# Fitting a helical minibinder to DndE

A protein surface that mixes greasy and charged groups poses two chemical problems at once. A binder has to cover the hydrocarbon closely enough to push water away, while offering a new partner to any polar group that loses water along the way. This site on the DNA sulfur modification protein DndE, from Pseudomonadales, posed both, with hydrophobic helix faces bordered by charged side chains and loops.

Target sequence: MIDRIRLTATAKNQLITLKRKTGLQHYNSFCRHALCLSLANSSEIPPENLNFSGGLEIDWSTISGDTSSVLINLIYTAHKEQVISEEQLKTEITQHIHRGLSYLYNMSADEIIKKLERPLTH

Starting binder, 91 residues: SAQERRNDKLTKILEFVVAIKLLIKDPANKKILDDLIAEARKYKNPTKEELKEVARKFYDALLKVRGEFPTPKKKPALNALLNYLRSVINA

Here is the predicted structure of the unmutated complex.
């Protein structure tokens, strides 16, 4: 069972900036959308050693809510191996969230709000 | 609020459909989903019935394209998304 997801200090700062830039309140929504953005990209994630010093942890249940089964199965289908361990699943979630946060961080506030709330001001 | 929860559900549906679309190879099947994605993005603050109709349309479309998910690896992702959509339809 996936319990907690660790985020780097860089990812923590990206979340702080995303919250301030957009006015949106919830790290869990940023992390869920980040995961989905990364999963929608067919490119393999470059291997990186993540340094979690100075970061934060978020419960997987807070990120996933009632959608954990959808998210986990999307990860399984993106993974090349047919069977992956719980440890590898946690690593995949972590890598996808970090890549997706960097994607979100590089978007304009208007684009992020549009994707996360889908408000049409017109 | 109830409206905020509905907006969140629509956002989740769109996130999941965009991600699962990567598993679809046939351009005609991708277009079925792309057209529904574009339609769903037009909703601002959907009513309960509008959200259910969006979920029903995606449910029916995913059934039509289910042949894109033939393997034991891909089928659970399809089934999980169908179950989530059914929960929205039946809410």
């Amino acid at each position: 069972m996936i319990d907690r997801i660790r985020l780097t200090a860089t990812a923590k700062n990206q979340l702080i900036t995303l919250k301030r830039k957009t006015g949106l309140q919830h790290y869990n929504s940023f992390c869920r959308h980040a995961l989905c953005l990364s999963l929608a990209n067919s490119s393999e994630i470059p291997p990186e050693n993540l340094n979690f010093s100075g970061g934060l942890e978020i419960d997987w249940s807070t990120i996933s809510g009632d959608t954990s089964s959808v998210l986990i199965n999307l990860i399984y289908t993106a993974h090349k191996e047919q069977v992956i361990s719980e440890e590898q699943l946690k690593t995949e979630i972590t890598q996808h969230i970090h890549r997706g946060l960097s994607y979100l961080y590089n978007m304009s506030a208007d684009e992020i709000i549009k994707k996360l709330e889908r408000p049409l001001t017109h | 609020s109830a409206q905020e929860r509905r907006n969140d559900k629509l956002t989740k549906i769109l996130e999941f459909v965009v991600a699962i679309k990567l598993l679809i190879k046939d351009p005609a099947n991708k277009k079925i989903l792309d057209d529904l994605i574009a339609e769903a993005r037009k909703y601002k603050n959907p009513t309960k019935e509008e959200l259910k109709e969006v979920a029903r349309k995606f449910y029916d479309a995913l059934l039509k394209v289910r042949g894109e998910f033939p393997t034991p690896k891909k089928k659970p992702a399809l089934n999980a998304l169908l179950n989530y959509l059914r929960s929205v339809i039946n809410a």

The binder initially met the target with its first and fourth helices. A script chose substitutions, and each mutant was built from and compared with the parent, meaning the best design up to that point. Every structure and binding effect described here was computed, not measured.

## 1. p.Leu14Gln

By the model, p.Leu14Gln made the binder less likely to bind. Leu14, in the binder's first helix, had only grazed the target's Arg118, and glutamine found no lasting partner. So small a contact hardly explained the setback, although leucine may have helped support the binder's own fold. The parent was kept.

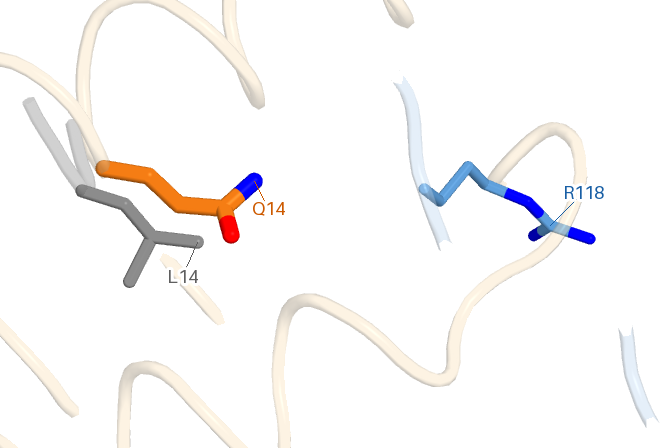
Close-up of p.Leu14Gln near the target's Arg118, with the old side chain gray, the new one orange and target residues blue. The close-ups each come from a single predicted structure, whose polar contacts are dashed; the discussion ignores those that don't recur across predictions.

## 2. p.Lys73Ser

With p.Lys73Ser, binding became far less likely in the model. The binder's Lys73, in the fourth helix, had lain against the target's Thr77 and hydrogen-bonded to the backbone of its loop residues His79 and Lys80. Serine touched Lys80 and bonded to Thr77 through its own backbone, but both hydrogen bonds to the loop disappeared. Lysine stayed.

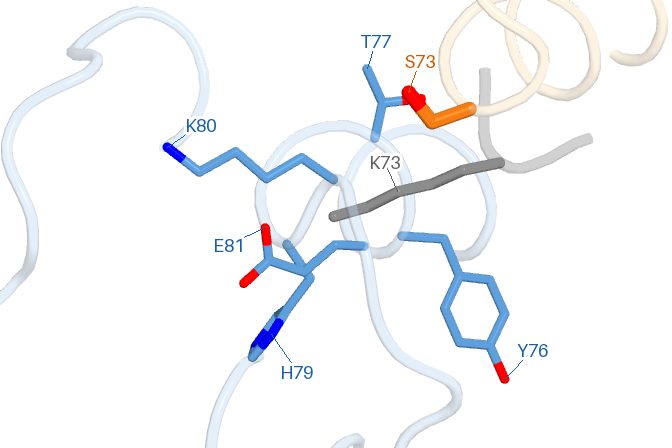
The p.Lys73Ser substitution beside the target's Thr77, His79 and Lys80.

## 3. p.Lys73Ala

The p.Lys73Ala mutant was also predicted to be much less likely to bind, and was dropped. Alanine made the same contacts as serine, while the binder's Thr11 lost its packing against the target's Leu116. Small residues fared poorly with or without a hydroxyl, suggesting that the position needed lysine's reach and charged amino group, which suits backbone carbonyls at the end of a helix.

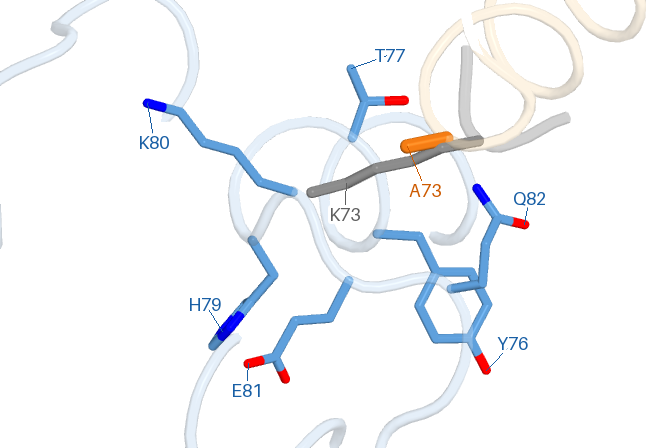
Position 73 in p.Lys73Ala, with the target's Tyr76, Thr77 and His79 through Gln82.

## 4. p.Leu22Lys/p.Tyr59Glu

The model rated p.Leu22Lys/p.Tyr59Glu more likely to bind. In the binder's first helix, Leu22 had rested on the target's Ala40 and Ser42. Lysine lay against Leu39 and Ala40 and added a hydrogen bond to the Leu39 backbone. Binder position 59, in the third helix, had no steady target contact as either residue. Neither substitution was tested alone, so the credit could not be divided, and both entered the new parent.

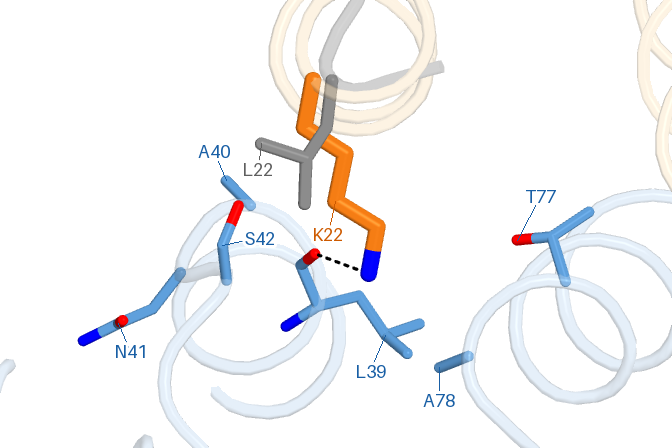
The p.Leu22Lys substitution alongside target residues Leu39 through Ser42.

## 5. p.Glu4Asp/p.Glu15Arg

Combining p.Glu4Asp/p.Glu15Arg left the binder far less likely to bind, by the model, and no reliable binding arrangement emerged. In the parent's first helix, Glu4 had touched the target's Leu120, while Glu15 formed a salt bridge with Arg32, hydrogen-bonded to His33 and packed against His33 and Cys36. Arginine would put a positive charge next to the target's own, a plausible source of trouble. The pair was discarded.

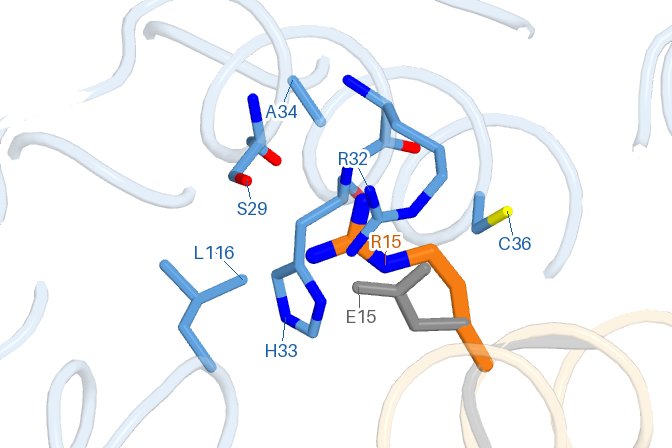
The p.Glu15Arg mutant overlaid on the parent's pose, near the target's Arg32, His33 and Cys36.

## 6. p.Glu4Asp

Alone, p.Glu4Asp left the predicted likelihood of binding about the same, and the parent was retained. The shorter acid no longer reached the target's Leu120, evidently a dispensable contact. This pointed to p.Glu15Arg as the main cause of the previous loss.

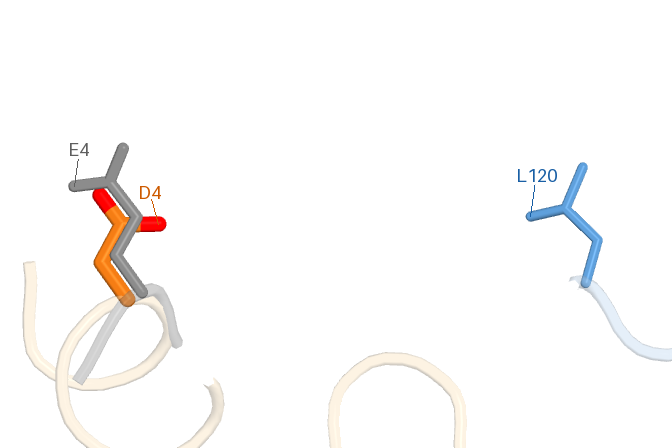
The p.Glu4Asp substitution and the target's Leu120.

## 7. p.Phe16Leu

The p.Phe16Leu mutant was more likely to bind, according to the model. Phe16, in the binder's first helix, had packed against the target's Cys36, Thr67, Val70 and Leu71, and leucine kept all but Cys36. Elsewhere, the binder's Lys9 gained a salt bridge with the target's Asp66, its Tyr84 packed against the same aspartate, and its Leu81 reached Val70. The smaller side chain may have let both helices settle more closely. This mutant became the parent.

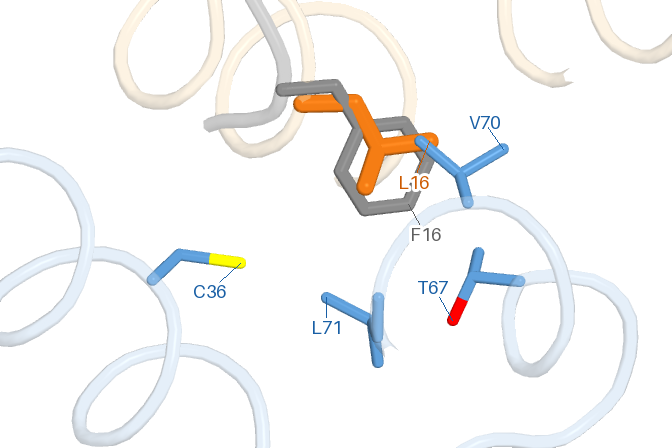
The p.Phe16Leu substitution among the target's Cys36, Thr67, Val70 and Leu71.

## 8. p.Lys44Glu

Reversing a charge with p.Lys44Glu made binding neither more nor less likely in the model. The binder's Lys44 sat in a loop without a steady target partner, and glutamate only brushed the target's Pro119. Charge seemed to matter little this far out, and the substitution was not kept.

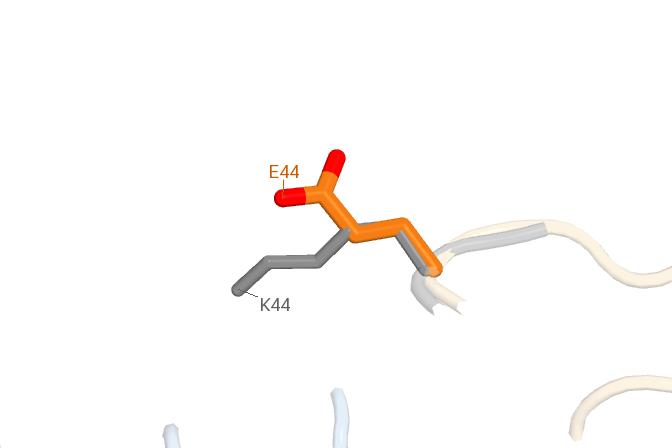
Close-up of p.Lys44Glu, with no target residue near enough to be drawn.

## 9. p.Ala80Asp

The model judged p.Ala80Asp about as likely to bind as the parent. In the binder's fourth helix, aspartate preserved alanine's packing against the target's Val70 and added hydrogen bonds to Ser69 and Asn73. Those bonds may only have repaid the cost of stripping water from a carboxylate. Alanine remained.

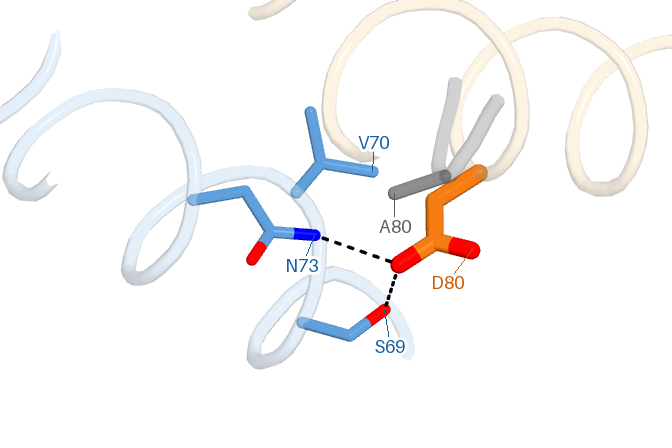
The p.Ala80Asp substitution facing the target's Ser69, Val70 and Asn73.

## 10. p.Leu16Phe/p.Lys73Asn

For p.Leu16Phe/p.Lys73Asn, the model found binding much less likely. Restoring phenylalanine recovered the contact with the target's Cys36, but the binder's Lys9, Leu81 and Tyr84 lost the contacts gained with leucine. Asparagine hydrogen-bonded to the target backbone at Thr77 and His79, yet lacked lysine's charge and its packing against Thr77 and Gln82. Earlier mutants suggested that both substitutions contributed, and neither was carried forward.

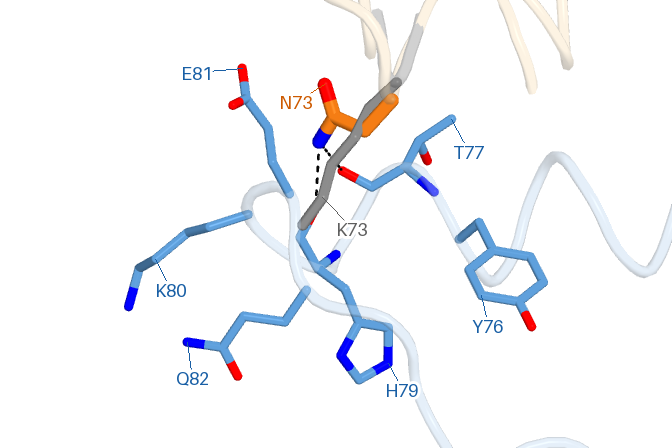
The p.Lys73Asn substitution near the target's Thr77, His79, Lys80 and Gln82.

## 11. p.Val18Ala/p.Lys44Gln

Predicted chances of binding hardly moved with p.Val18Ala/p.Lys44Gln. Position 18, in the binder's first helix, only skimmed the target's Ala40 as either valine or alanine. Glutamine in the binder's loop picked up packing against the target's Pro119. Both positions appeared peripheral, and the parent stood.

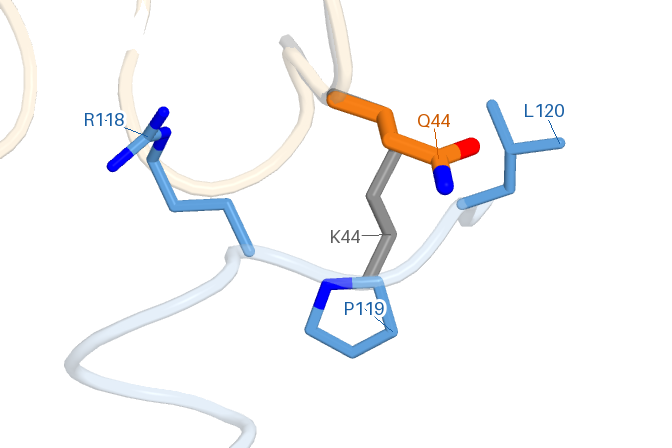
The p.Lys44Gln substitution beside the target's Arg118, Pro119 and Leu120.

## 12. p.Arg41His/p.Lys74Leu/p.Ala80Ile

The triple mutant p.Arg41His/p.Lys74Leu/p.Ala80Ile was far less likely to bind, by the model, which could not place it with confidence. In the parent, second-helix Arg41 had grazed the target's Lys114 and Lys115, Lys74 had grazed Thr77, and Ala80 had packed against Val70. Branched isoleucine might have crowded the interface, but without a trustworthy structure no single substitution could be blamed. All three were dropped.

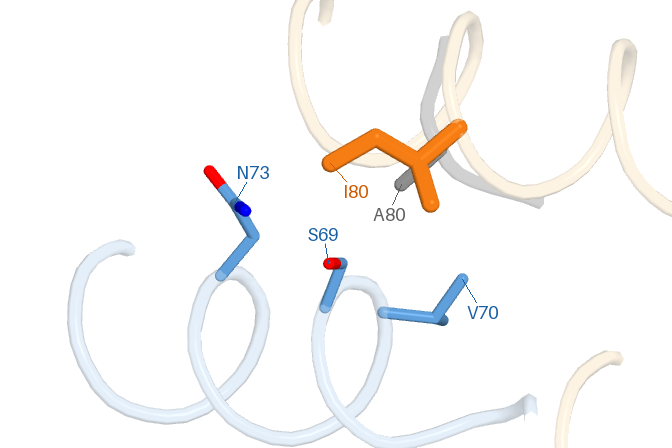
Close-up of p.Ala80Ile with the target's Ser69, Val70 and Asn73.

## 13. p.Lys9Glu

With p.Lys9Glu, the binder was roughly as likely to bind as before, in the model. This first-helix substitution replaced a salt bridge to the target's Asp66 with two neighbouring negative charges. Water may have screened the repulsion, and the indifference suggested that this bridge had not been the main benefit of p.Phe16Leu. The parent kept its lysine.

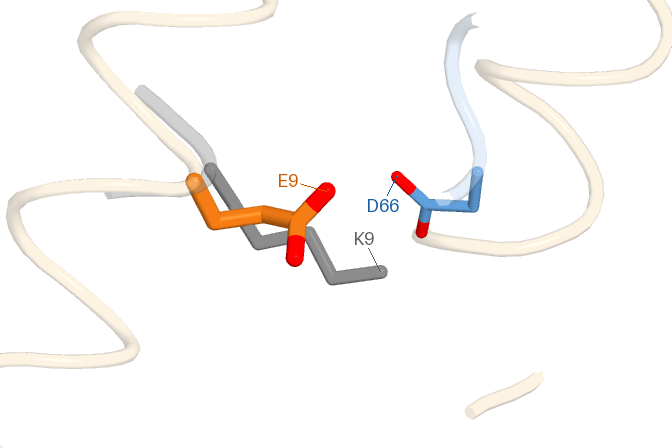
The p.Lys9Glu substitution opposite the target's Asp66.

## 14. p.Lys22Ala/p.Pro76Arg/p.Ala77Gly

Together, p.Lys22Ala/p.Pro76Arg/p.Ala77Gly made the binder more likely to bind, by the model. Alanine at binder position 22 gave up lysine's hydrogen bond but stayed against the target's Ala40, while the binder's Ala19 gained packing against Cys36 and Leu39.

In the binder's fourth helix, Pro76 had scarcely reached the target's Asn73, whereas arginine hydrogen-bonded to it and lay against Tyr76. Glycine traded alanine's packing on Asn73 for a backbone hydrogen bond to the target's Thr77. The two smaller residues may have allowed a closer approach, though no substitution was isolated. All three passed into the new parent.

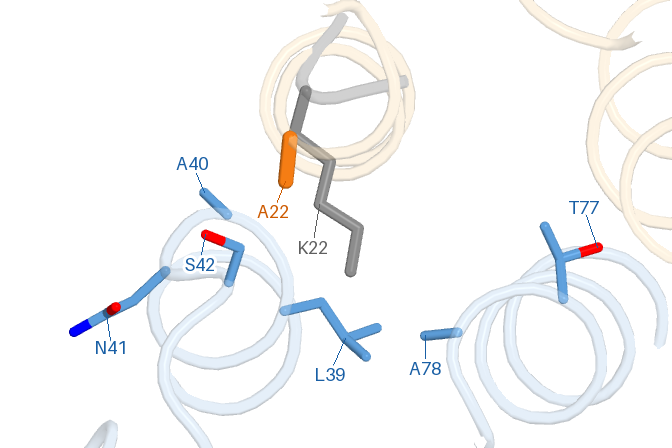
The p.Lys22Ala substitution near the target's Leu39, Ala40 and Ser42.

## 15. p.Leu23Thr/p.Lys74Glu/p.Ala80His

The model saw little difference in the likelihood of binding for p.Leu23Thr/p.Lys74Glu/p.Ala80His. Threonine in the binder's first helix loosened leucine's contact with the target's Thr77, while glutamate packed there as lysine had. Histidine, like aspartate earlier, hydrogen-bonded to the target's Ser69 and Asn73, but the binder's Arg76 lost its contacts with Asn73 and Tyr76. Gains and losses may have cancelled, and the parent was unchanged.

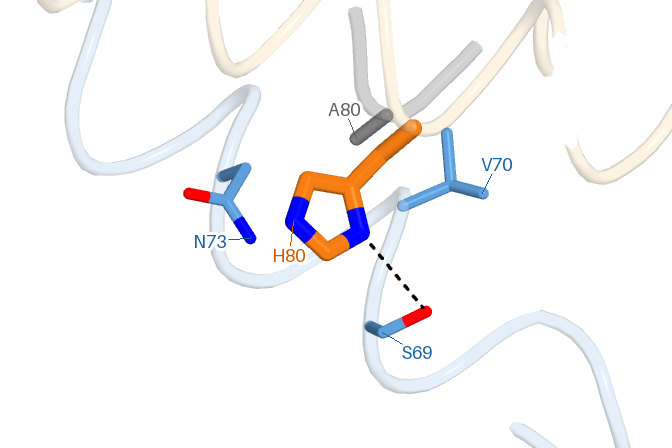
The p.Ala80His substitution against the target's Ser69, Val70 and Asn73.

## 16. p.Leu16Trp

Binding was predicted to be far less likely after p.Leu16Trp. Tryptophan still touched the target's Thr67 and Val70 but exchanged Leu71 for Leu74. The binder's Ala19 also lost contact with the target's Cys36, its Lys9 with Asp66, and its Arg41 with Lys115. Leucine had now outdone both aromatic residues, suggesting that space here was limited, and it stayed.

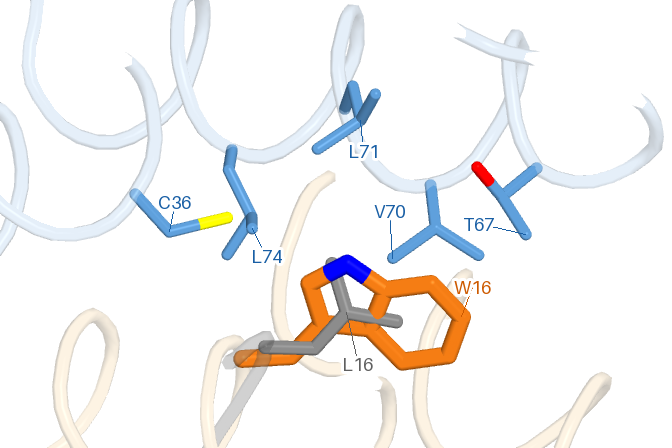
The p.Leu16Trp substitution among the target's Cys36, Thr67, Val70, Leu71 and Leu74.

## 17. p.Gly77Ala/p.Ser87Lys

The p.Gly77Ala/p.Ser87Lys mutant was about equally likely to bind, by the model, and was not adopted. Alanine packed against the target's Asn73 and Leu74 in place of glycine's backbone hydrogen bond. The binder's Lys73 lost bonds to the target backbone at Tyr76 and Thr77 but gained one at Glu81. Position 87, further along the binder's fourth helix, had no steady target contact either way. Glycine therefore seemed optional.

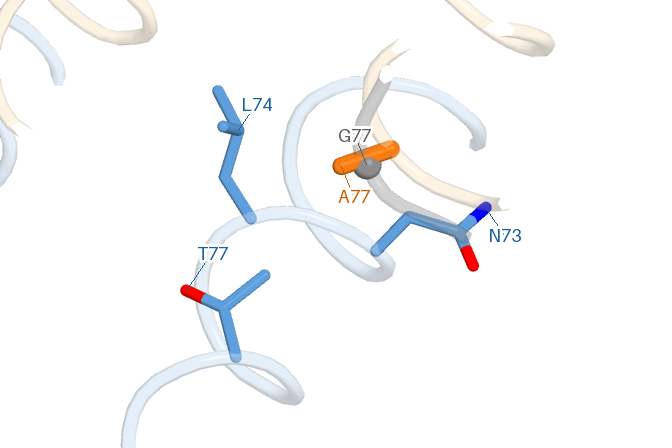
The p.Gly77Ala substitution beside the target's Asn73, Leu74 and Thr77.

## 18. p.Ala22Lys/p.Arg76Gly

The model considered p.Ala22Lys/p.Arg76Gly less likely to bind. Lysine touched the target's Ala40 and Ser42 without recovering its earlier hydrogen bond to Leu39. Glycine gave up arginine's hold on the target's Asn73 and Tyr76, and the binder's Lys73 lost two hydrogen bonds to the target backbone. Added bulk at position 22 or a more flexible fourth helix could each have been responsible. The parent remained.

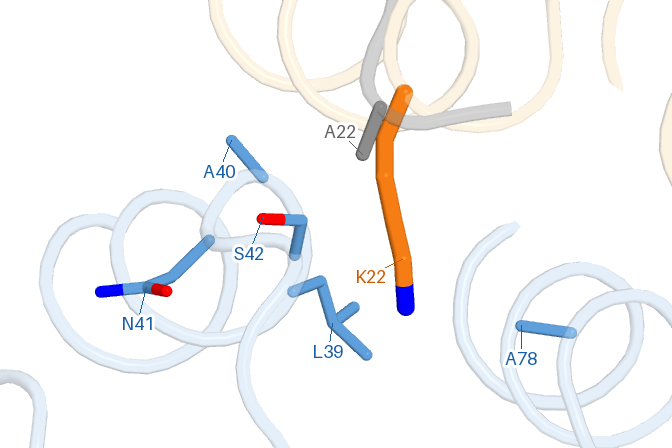
The p.Ala22Lys substitution next to the target's Leu39, Ala40 and Ser42.

## 19. p.Arg76Pro/p.Gly77Thr

With p.Arg76Pro/p.Gly77Thr, the modelled likelihood of binding was essentially unchanged. Proline again only brushed the target's Asn73. The binder's new threonine packed against the target's Asn73 and Leu74 and hydrogen-bonded to the Asn73 backbone and to the target's own Thr77. Either arginine was dispensable or threonine made up for its absence. The pair was not kept.

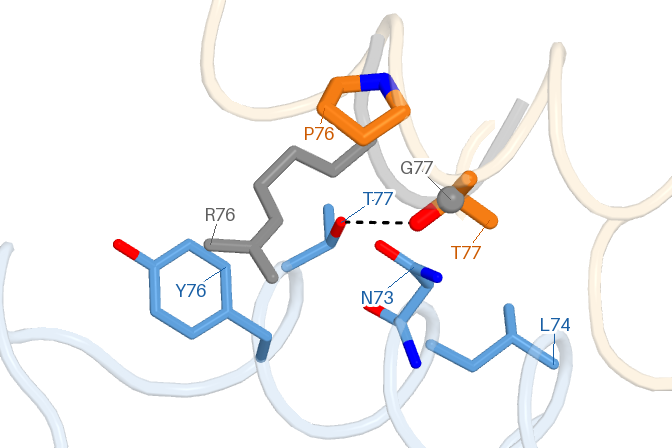
The p.Arg76Pro/p.Gly77Thr substitutions with the target's Asn73, Leu74, Tyr76 and Thr77.

## What the predictions favored

Mutant 14 was the best design overall. It differed from the start by p.Phe16Leu/p.Leu22Ala/p.Tyr59Glu/p.Pro76Arg/p.Ala77Gly, and the model rated it far more likely to bind, with a confidently predicted interface.

Final sequence: SAQERRNDKLTKILELVVAIKALIKDPANKKILDDLIAEARKYKNPTKEELKEVARKFEDALLKVRGEFPTPKKKRGLNALLNYLRSVINA

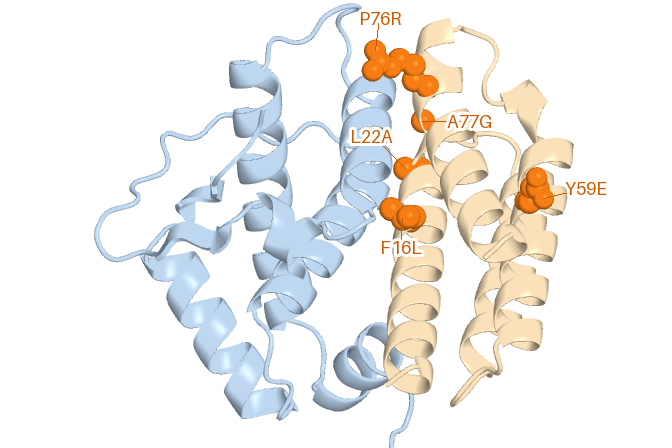
The final complex, with the target pale blue, the binder pale orange and side chains that differ from the start shown as orange spheres.

The clearest predicted preferences were at three binder positions. Position 15 favored glutamate, paired with the target's Arg32 and His33. Position 16 favored leucine, a medium-sized aliphatic residue, against the target's Thr67, Val70 and Leu71. Position 73 favored lysine, long and positively charged, reaching the target backbone around Tyr76 to His79.

Around these, the binder's Ala19, Ile20, Leu81 and Tyr84 covered the hydrophobic surface and Lys12 paired with the target's Asp66, although none was varied. Alanine at binder position 22 and arginine at 76 were favored only in combination with other substitutions. Positions 4, 9, 44 and 77 tolerated change, and extra hydrogen bonds from position 80 brought no predicted gain.

The predictions argued against arginine facing the target's Arg32, aromatic bulk at binder position 16, a shorter neutral side chain at 73 and, for less clear reasons, glutamine in place of Leu14.